Scientist: The target is an Achromobacter protein with a phage tail assembly chaperone-like domain, and we may have just that domain: MTTYHFSPSRLAFYPDSLRGVYEASPQGWPEDAVAVTAERYEQLYSEHLQGRVFCAGSDGEPMTKEPDPPTPEQLAATERSWRGAQLDATDSLVQRHRDQVEEGVSTTLSTEQYQELQAYRQALREWPETEGFPATDLRPVAPAWLPQR
Our starting minibinder has 78 residues: SEEFEEKLEKAKKMLEKFFEKALKNPTLKSYKELIESMERVIRKFLEKGGPSAEAREELLDFYEQQVRRFLEEMRRKQ

Predicted complex (target, then binder):
Amino acid sequence: MTTYHFSPSRLAFYPDSLRGVYEASPQGWPEDAVAVTAERYEQLYSEHLQGRVFCAGSDGEPMTKEPDPPTPEQLAATERSWRGAQLDATDSLVQRHRDQVEEGVSTTLSTEQYQELQAYRQALREWPETEGFPATDLRPVAPAWLPQR
Amino acid sequence: SEEFEEKLEKAKKMLEKFFEKALKNPTLKSYKELIESMERVIRKFLEKGGPSAEAREELLDFYEQQVRRFLEEMRRKQ
Repeated sequence: MTTYHFSPSRLAFYPDSLRGVYEASPQGWPEDAVAVTAERYEQLYSEHLQGRVFCAGSDGEPMTKEPDPPTPEQLAATERSWRGAQLDATDSLVQRHRDQVEEGVSTTLSTEQYQELQAYRQALREWPETEGFPATDLRPVAPAWLPQR
Repeated sequence: SEEFEEKLEKAKKMLEKFFEKALKNPTLKSYKELIESMERVIRKFLEKGGPSAEAREELLDFYEQQVRRFLEEMRRKQ
């Protein structure tokens, strides 16, 4: 049976079975650690699974709360990550079209589809500078024929 | 030092393997099994003549990183 301590400053649980390992390391065992019963740990974990985030009570005891709304900085980071994933996901389509044109074979994308793809990718590159950024509902819109991941 | 770095990388790869397995079916049970499995690897790494304090710190930091990632992934998926 694994028991835990909770560090209110780190908002993290530390298994008691590893205490000796932590004490032998430069980081040490957290000085603010508060003991947590296995039963309480399981309850807190179940609450976390339901979408709540860990927090510390006034005595340093572990609790959960509803997550705060994302900050503007967090929203911007999410949108930059999404943008990068969209560019990455379409890289092979661009390369394939260029290779097919160079080889003189039938292209998978029509000329118009390729132009639409490049326009979408350019809108993605410009997204962080766009007036609607970082509003998700104002994202660049992919061509209808492009497979949604 | 090469033998020691190889053992550390092997331990880190084992932790990642447990993480990936648990993430396929992320439940309270799989989380508890993940933690127990990772603890066993860490103990085995430390039993055989004690790696440096720096190697212990690196493995513990990696372990904490994997636990944090797992909890966030579970929360996002649910």
What is the site like?

Colleague: It includes a stretch from the target's Pro15 to Gln27 and a helical face carrying Tyr41, Tyr45 and Leu49. The binder's second and third helices cover both. All structures and outcomes here come from computer predictions, not measurements.

Scientist: Edited residues will always be the binder's, and their partners the target's. Tyr63 rests on Leu18, and Arg75 on His48, Gly51 and Val53. How do phenylalanine in place of Tyr63 and lysine in place of Arg75 look for binding?

Colleague: Poor; predicted binding deteriorates, with no reliable pose. Losing the hydroxyl or the broad guanidinium group could be responsible.

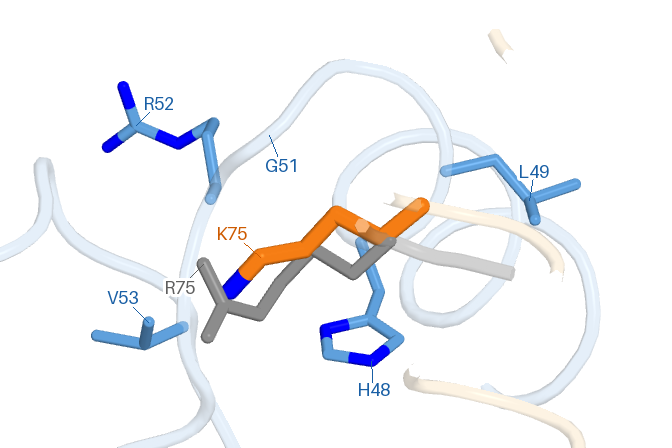
Lysine in place of Arg75 near the target's His48, Gly51 and Val53, with the old side chain gray, the new orange and target residues blue. The close-ups each come from a single predicted structure, whose polar contacts are dashed; some don't hold up in repeat predictions, and the text doesn't count them.

Scientist: Glu64 hydrogen-bonds to Tyr22 and lies against it, while Gln78 grazes Leu49. What do asparagine in place of Glu64 and valine in place of Gln78 do?

Colleague: They weaken predicted binding and leave the pose uncertain. The shorter asparagine may not reach Tyr22.

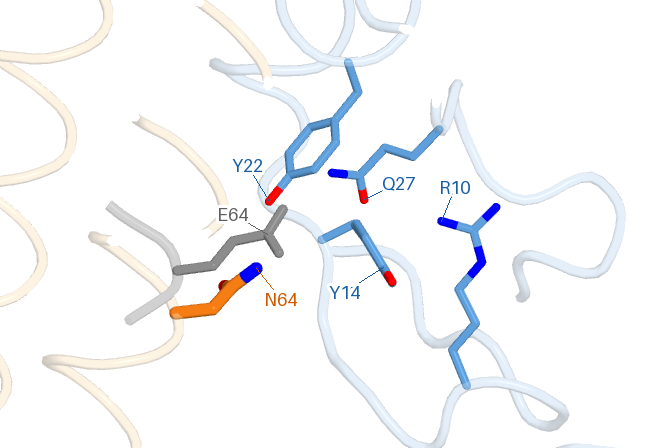
Asparagine in place of Glu64, near the target's Tyr14 and Tyr22.

Scientist: Tyr31 hydrogen-bonds to Tyr41 and meets Tyr45, Phe70 brushes Tyr45, and Leu71 touches Tyr45 and His48. Would you expect asparagine in place of Tyr31, leucine in place of Phe70, isoleucine in place of Leu71 and phenylalanine in place of Tyr63 to loosen the hold?

Colleague: Yes, the modelled hold loosens greatly, and no convincing pose emerges. Removing two rings near Tyr45 may strip away its nonpolar cover.

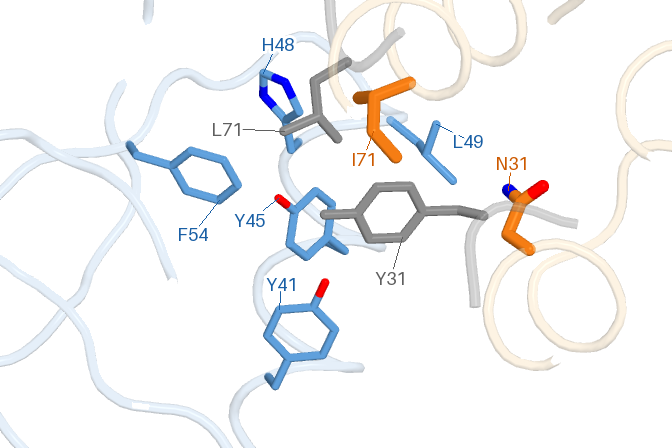
Isoleucine in place of Leu71 and asparagine in place of Tyr31, near the target's Tyr41, Tyr45 and His48.

Scientist: Met74 sits against Leu49. How does leucine in place of Met74 look, with glutamate in place of Tyr63, methionine in place of Glu64 and tyrosine in place of Phe70?

Colleague: Very poor; computed binding falls sharply, with no dependable pose. A charge beside Leu18 and losing the bond to Tyr22 are both plausible causes.

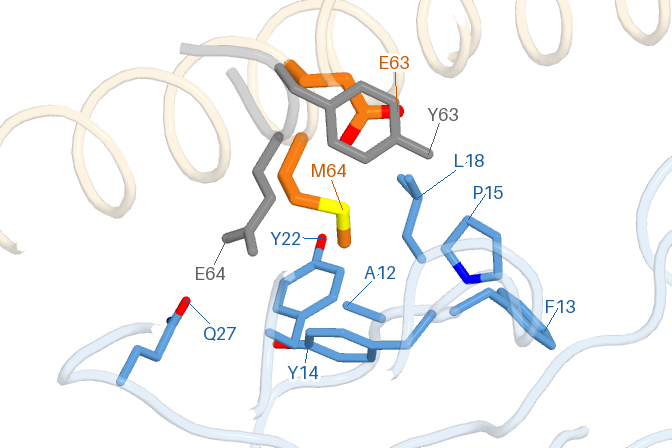
Methionine in place of Glu64 and glutamate in place of Tyr63, near the target's Leu18 and Tyr22.

Scientist: What does arginine in place of Glu64, Tyr22's partner, do alone?

Colleague: It weakens predicted binding, and the pose is unresolved. This isolates the position: Tyr22's hydroxyl probably prefers an acceptor of glutamate's length, and arginine's side chain only donates hydrogen bonds.

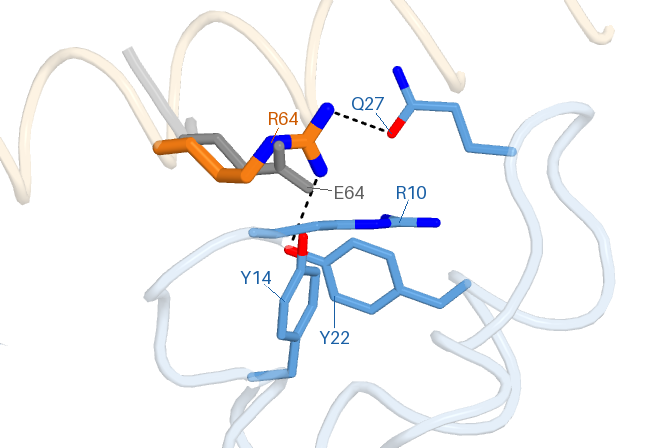
Arginine in place of Glu64, near the target's Arg10 and Tyr22.

Scientist: Glu57 lies against Pro26 and Gln27, with a backbone hydrogen bond to Gln27. Would leucine in place of Glu57 and lysine in place of Met74 loosen the hold?

Colleague: Yes, considerably in the prediction, which finds no trustworthy pose. Leucine may suit that polar loop badly, as may lysine the nonpolar Leu49.

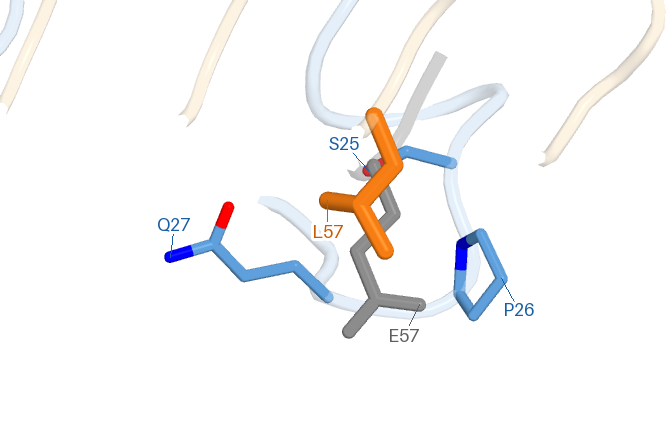
Leucine in place of Glu57, by the target's Ser25, Pro26 and Gln27.

Scientist: How does glutamine in place of Glu57 look, at that same loop?

Colleague: Promising: predicted binding improves, making this the best design so far. Gln57 still lies against Pro26 and Gln27, and hydrogen-bonds to Ser25 and to Gln27, including its backbone. The likely advantage is that an amide can donate as well as accept.

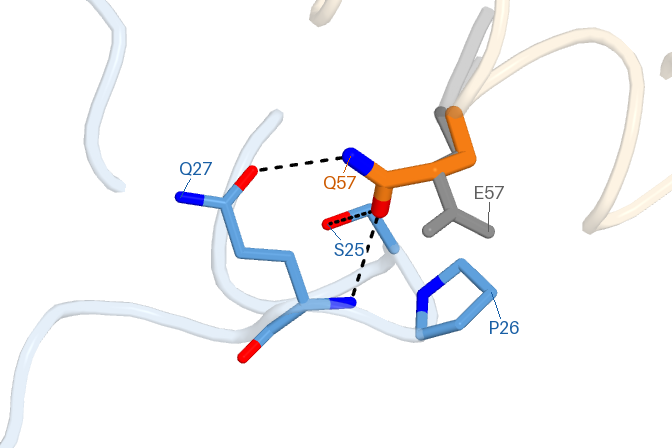
Glutamine in place of Glu57, by the target's Ser25, Pro26 and Gln27.

Scientist: We keep Gln57. Tyr31 touches Tyr45 and hydrogen-bonds to Tyr41, and Lys32 forms a salt bridge with Glu42. What do phenylalanine in place of Tyr31 and phenylalanine in place of Lys32 do?

Colleague: They strengthen predicted binding, so both stay. Phe31 meets Tyr45, and Phe32 spans Tyr41, Glu42 and Tyr45. The binder's Leu28 also reaches Ser46 and Leu49, and its Arg75 hydrogen-bonds to His48. Burying more of the target's tyrosines apparently outweighs the lost polar links.

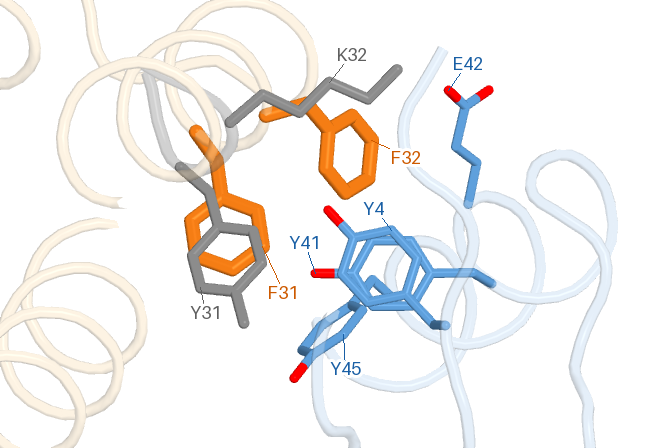
Phenylalanine in place of both Lys32 and Tyr31, by the target's Tyr41, Glu42 and Tyr45.

Scientist: Ile35 hardly reaches Tyr4 and Tyr41, and Arg43 hydrogen-bonds to Ser17. Would glutamine in place of Ile35 and leucine in place of Arg43 loosen the hold?

Colleague: No, the modelled hold tightens, and both carry forward. Gln35 hydrogen-bonds to Tyr41, Leu43 settles against Leu18, and the binder's Tyr63 now reaches Pro15. Either edit could help, one by satisfying a hydroxyl and the other by covering a nonpolar side chain.

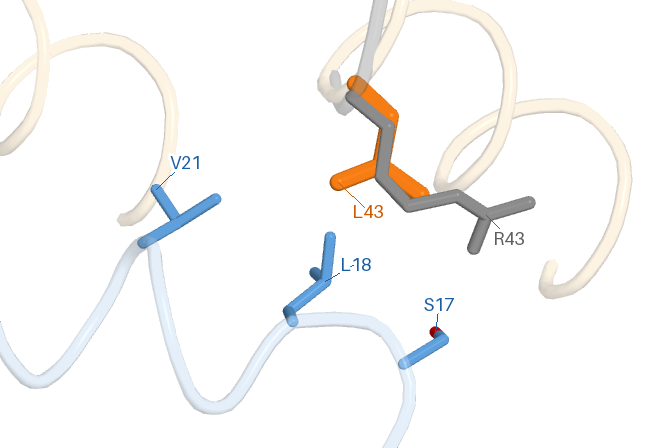
Leucine in place of Arg43, near the target's Ser17, Leu18 and Val21.

Scientist: Leu28 touches Tyr45, Ser46 and Leu49, and Leu60 touches Val21 and Tyr22. How do tryptophan in place of Leu28 and tyrosine in place of Leu60 look?

Colleague: Very poor; predicted binding drops steeply, without a credible pose. Larger rings may crowd spaces that leucine already fills.

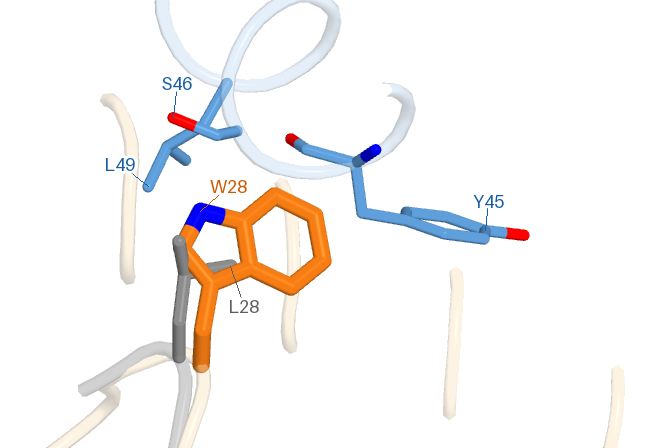
Tryptophan in place of Leu28, overlaid on the earlier pose by the target's Tyr45, Ser46 and Leu49.

Scientist: Glu39 hydrogen-bonds to Ser17 and, like Tyr63, touches Pro15 and Leu18. What does histidine in place of Glu39 do, with threonine in place of Phe32, tryptophan in place of Tyr63 and asparagine in place of Arg75?

Colleague: They greatly weaken computed binding, and the pose is unreliable. Losing the ring beside Tyr41 and Tyr45 may matter, but so may any of the others.

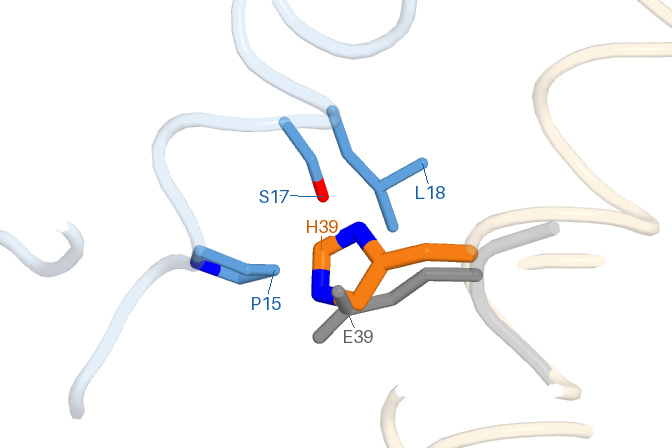
Histidine in place of Glu39, overlaid on the earlier pose by the target's Pro15, Ser17 and Leu18.

Scientist: Arg56 touches Ala24, and Leu71 touches Tyr45. Would leucine in place of Arg56, tryptophan in place of Leu71, threonine in place of Leu28 and tryptophan in place of Tyr63 loosen the hold?

Colleague: Yes, the predicted hold is far looser. Leu56 adds Val21 and Ser25, and Trp71 adds Leu49. But Thr28 has no lasting contact, Trp63 misses Pro15, and the binder's Phe32 leaves Tyr45. Thinner cover on Tyr45 may outweigh the gains.

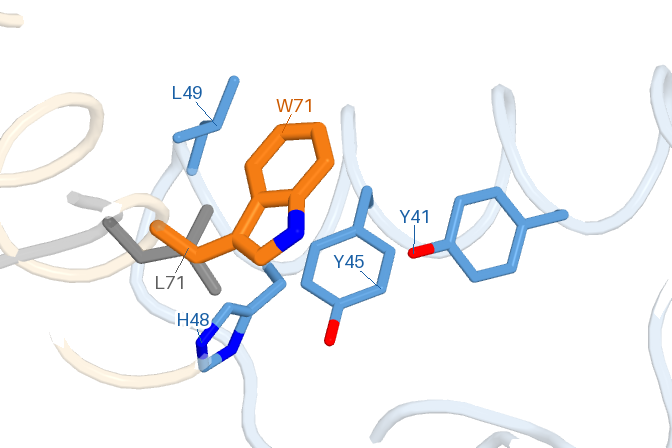
Tryptophan in place of Leu71, near the target's Tyr45 and Leu49.

Scientist: Phe31 and Leu71 both rest on Tyr45. How do tyrosine in place of Phe31 and glycine in place of Leu71 look?

Colleague: Poor; predicted binding declines. Tyr31 regains its bond to Tyr41 and touches Tyr45 and Leu49, but Gly71 merely skims His48 and Leu49. Glycine is the likelier cause, since it leaves a gap and tends to destabilize helices.

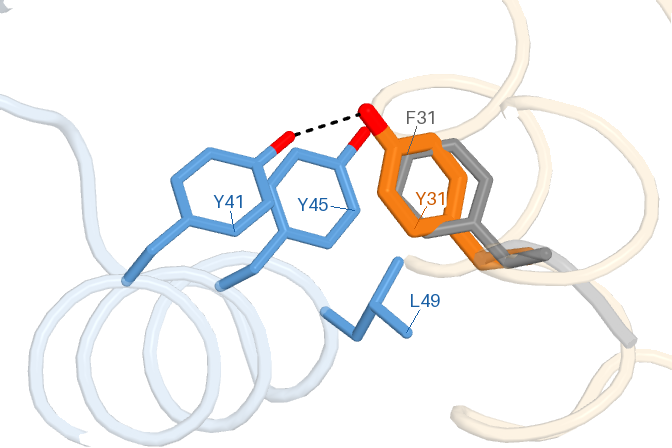
Tyrosine in place of Phe31, by the target's Tyr41, Tyr45 and Leu49.

Scientist: Leu60 lies on Val21 and Tyr22, and Arg75 hydrogen-bonds to His48. What do tyrosine in place of Leu60 and lysine in place of Arg75 do?

Colleague: They weaken predicted binding severely. Both keep those partners, yet the binder's Ile42, Ala53 and Arg56 lose Val21, Pro26 and Ala24 respectively. The bulkier tyrosine may wedge that end away.

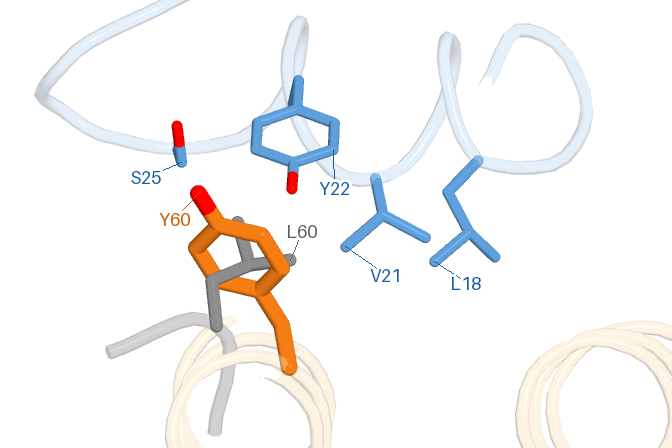
Tyrosine in place of Leu60, by the target's Val21 and Tyr22.

Scientist: Lys21 has no regular partner, Glu39 hydrogen-bonds to Ser17, Leu46 touches Val21, and Ala53 touches Pro26. Would glutamate in place of Lys21, glutamine in place of Glu39, valine in place of Leu46 and proline in place of Ala53 loosen the hold?

Colleague: No, the computed hold tightens, so all four stay. Gln39 keeps its contacts and adds a hydrogen bond to Tyr4. Val46 and Pro53 retain their partners, and Glu21 still has none. The added bond may help, though no mutant isolates it.

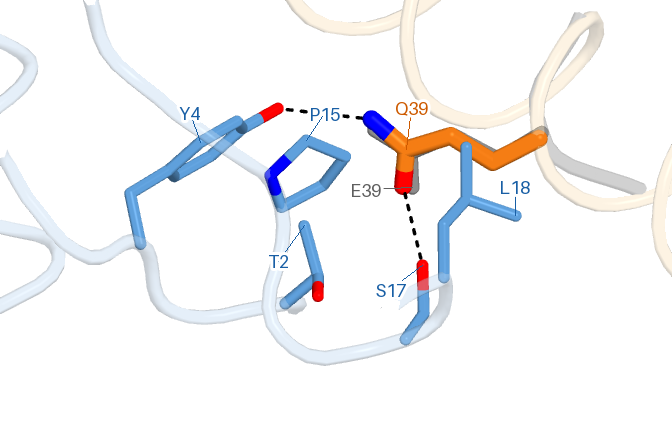
Glutamine in place of Glu39, near the target's Tyr4, Pro15, Ser17 and Leu18.

Scientist: Ile42 touches Leu18 and Val21. How does glutamate in place of Ile42 look, with methionine in place of Phe32, glutamine in place of Tyr63 and methionine in place of Glu64?

Colleague: Very poor; predicted binding deteriorates sharply, and no firm pose appears. Polar groups around Leu18 may be costly, as may losing the ring on Tyr45 or the bond to Tyr22.

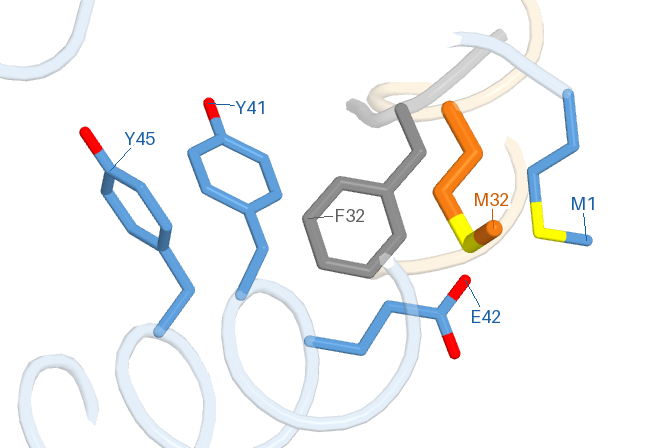
Methionine in place of Phe32, overlaid on the earlier pose by the target's Tyr41, Glu42 and Tyr45.

Scientist: Which design is best overall?

Colleague: The one with Glu21, Phe31, Phe32, Gln35, Gln39, Leu43, Val46, Pro53 and Gln57. It is predicted to bind far better than the start, with a confidently modelled interface.
Its sequence is: SEEFEEKLEKAKKMLEKFFEEALKNPTLKSFFELQESMQRVILKFVEKGGPSPEARQELLDFYEQQVRRFLEEMRRKQ

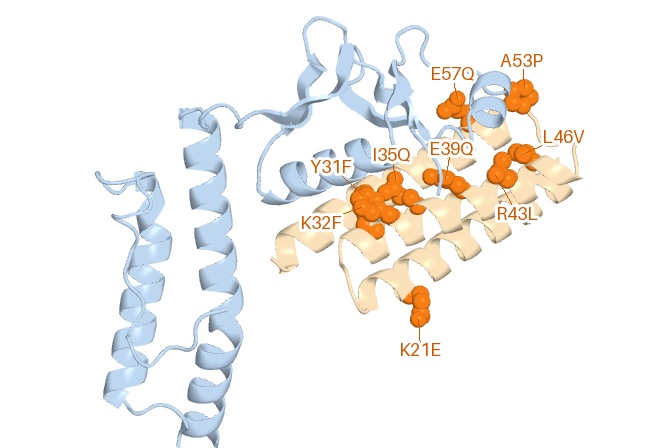
The final complex, with the target pale blue, the binder pale orange and side chains that differ from the start as orange spheres.

Scientist: So what does this target want?

Colleague: The predictions favor nonpolar cover on two patches. The binder's Leu28, Phe31, Phe32, Leu71 and Met74 cover the target's Tyr45 and Leu49, while its Ile42, Leu43, Val46, Leu60 and Tyr63 cover the target's Leu18 and Val21.

Around these, they favor binder glutamines at 35 for Tyr41, at 39 for Tyr4 and Ser17, and at 57 for Ser25 and Gln27, plus Glu64 for Tyr22 and Arg75 for His48. Only positions 57 and 64 are tested alone, so the rest is less certain.

They argue against replacing the binder's Glu64 and, more tentatively, against bulky rings at its positions 28 and 60, glycine at 71, and new charges facing the target's Leu18 or Leu49.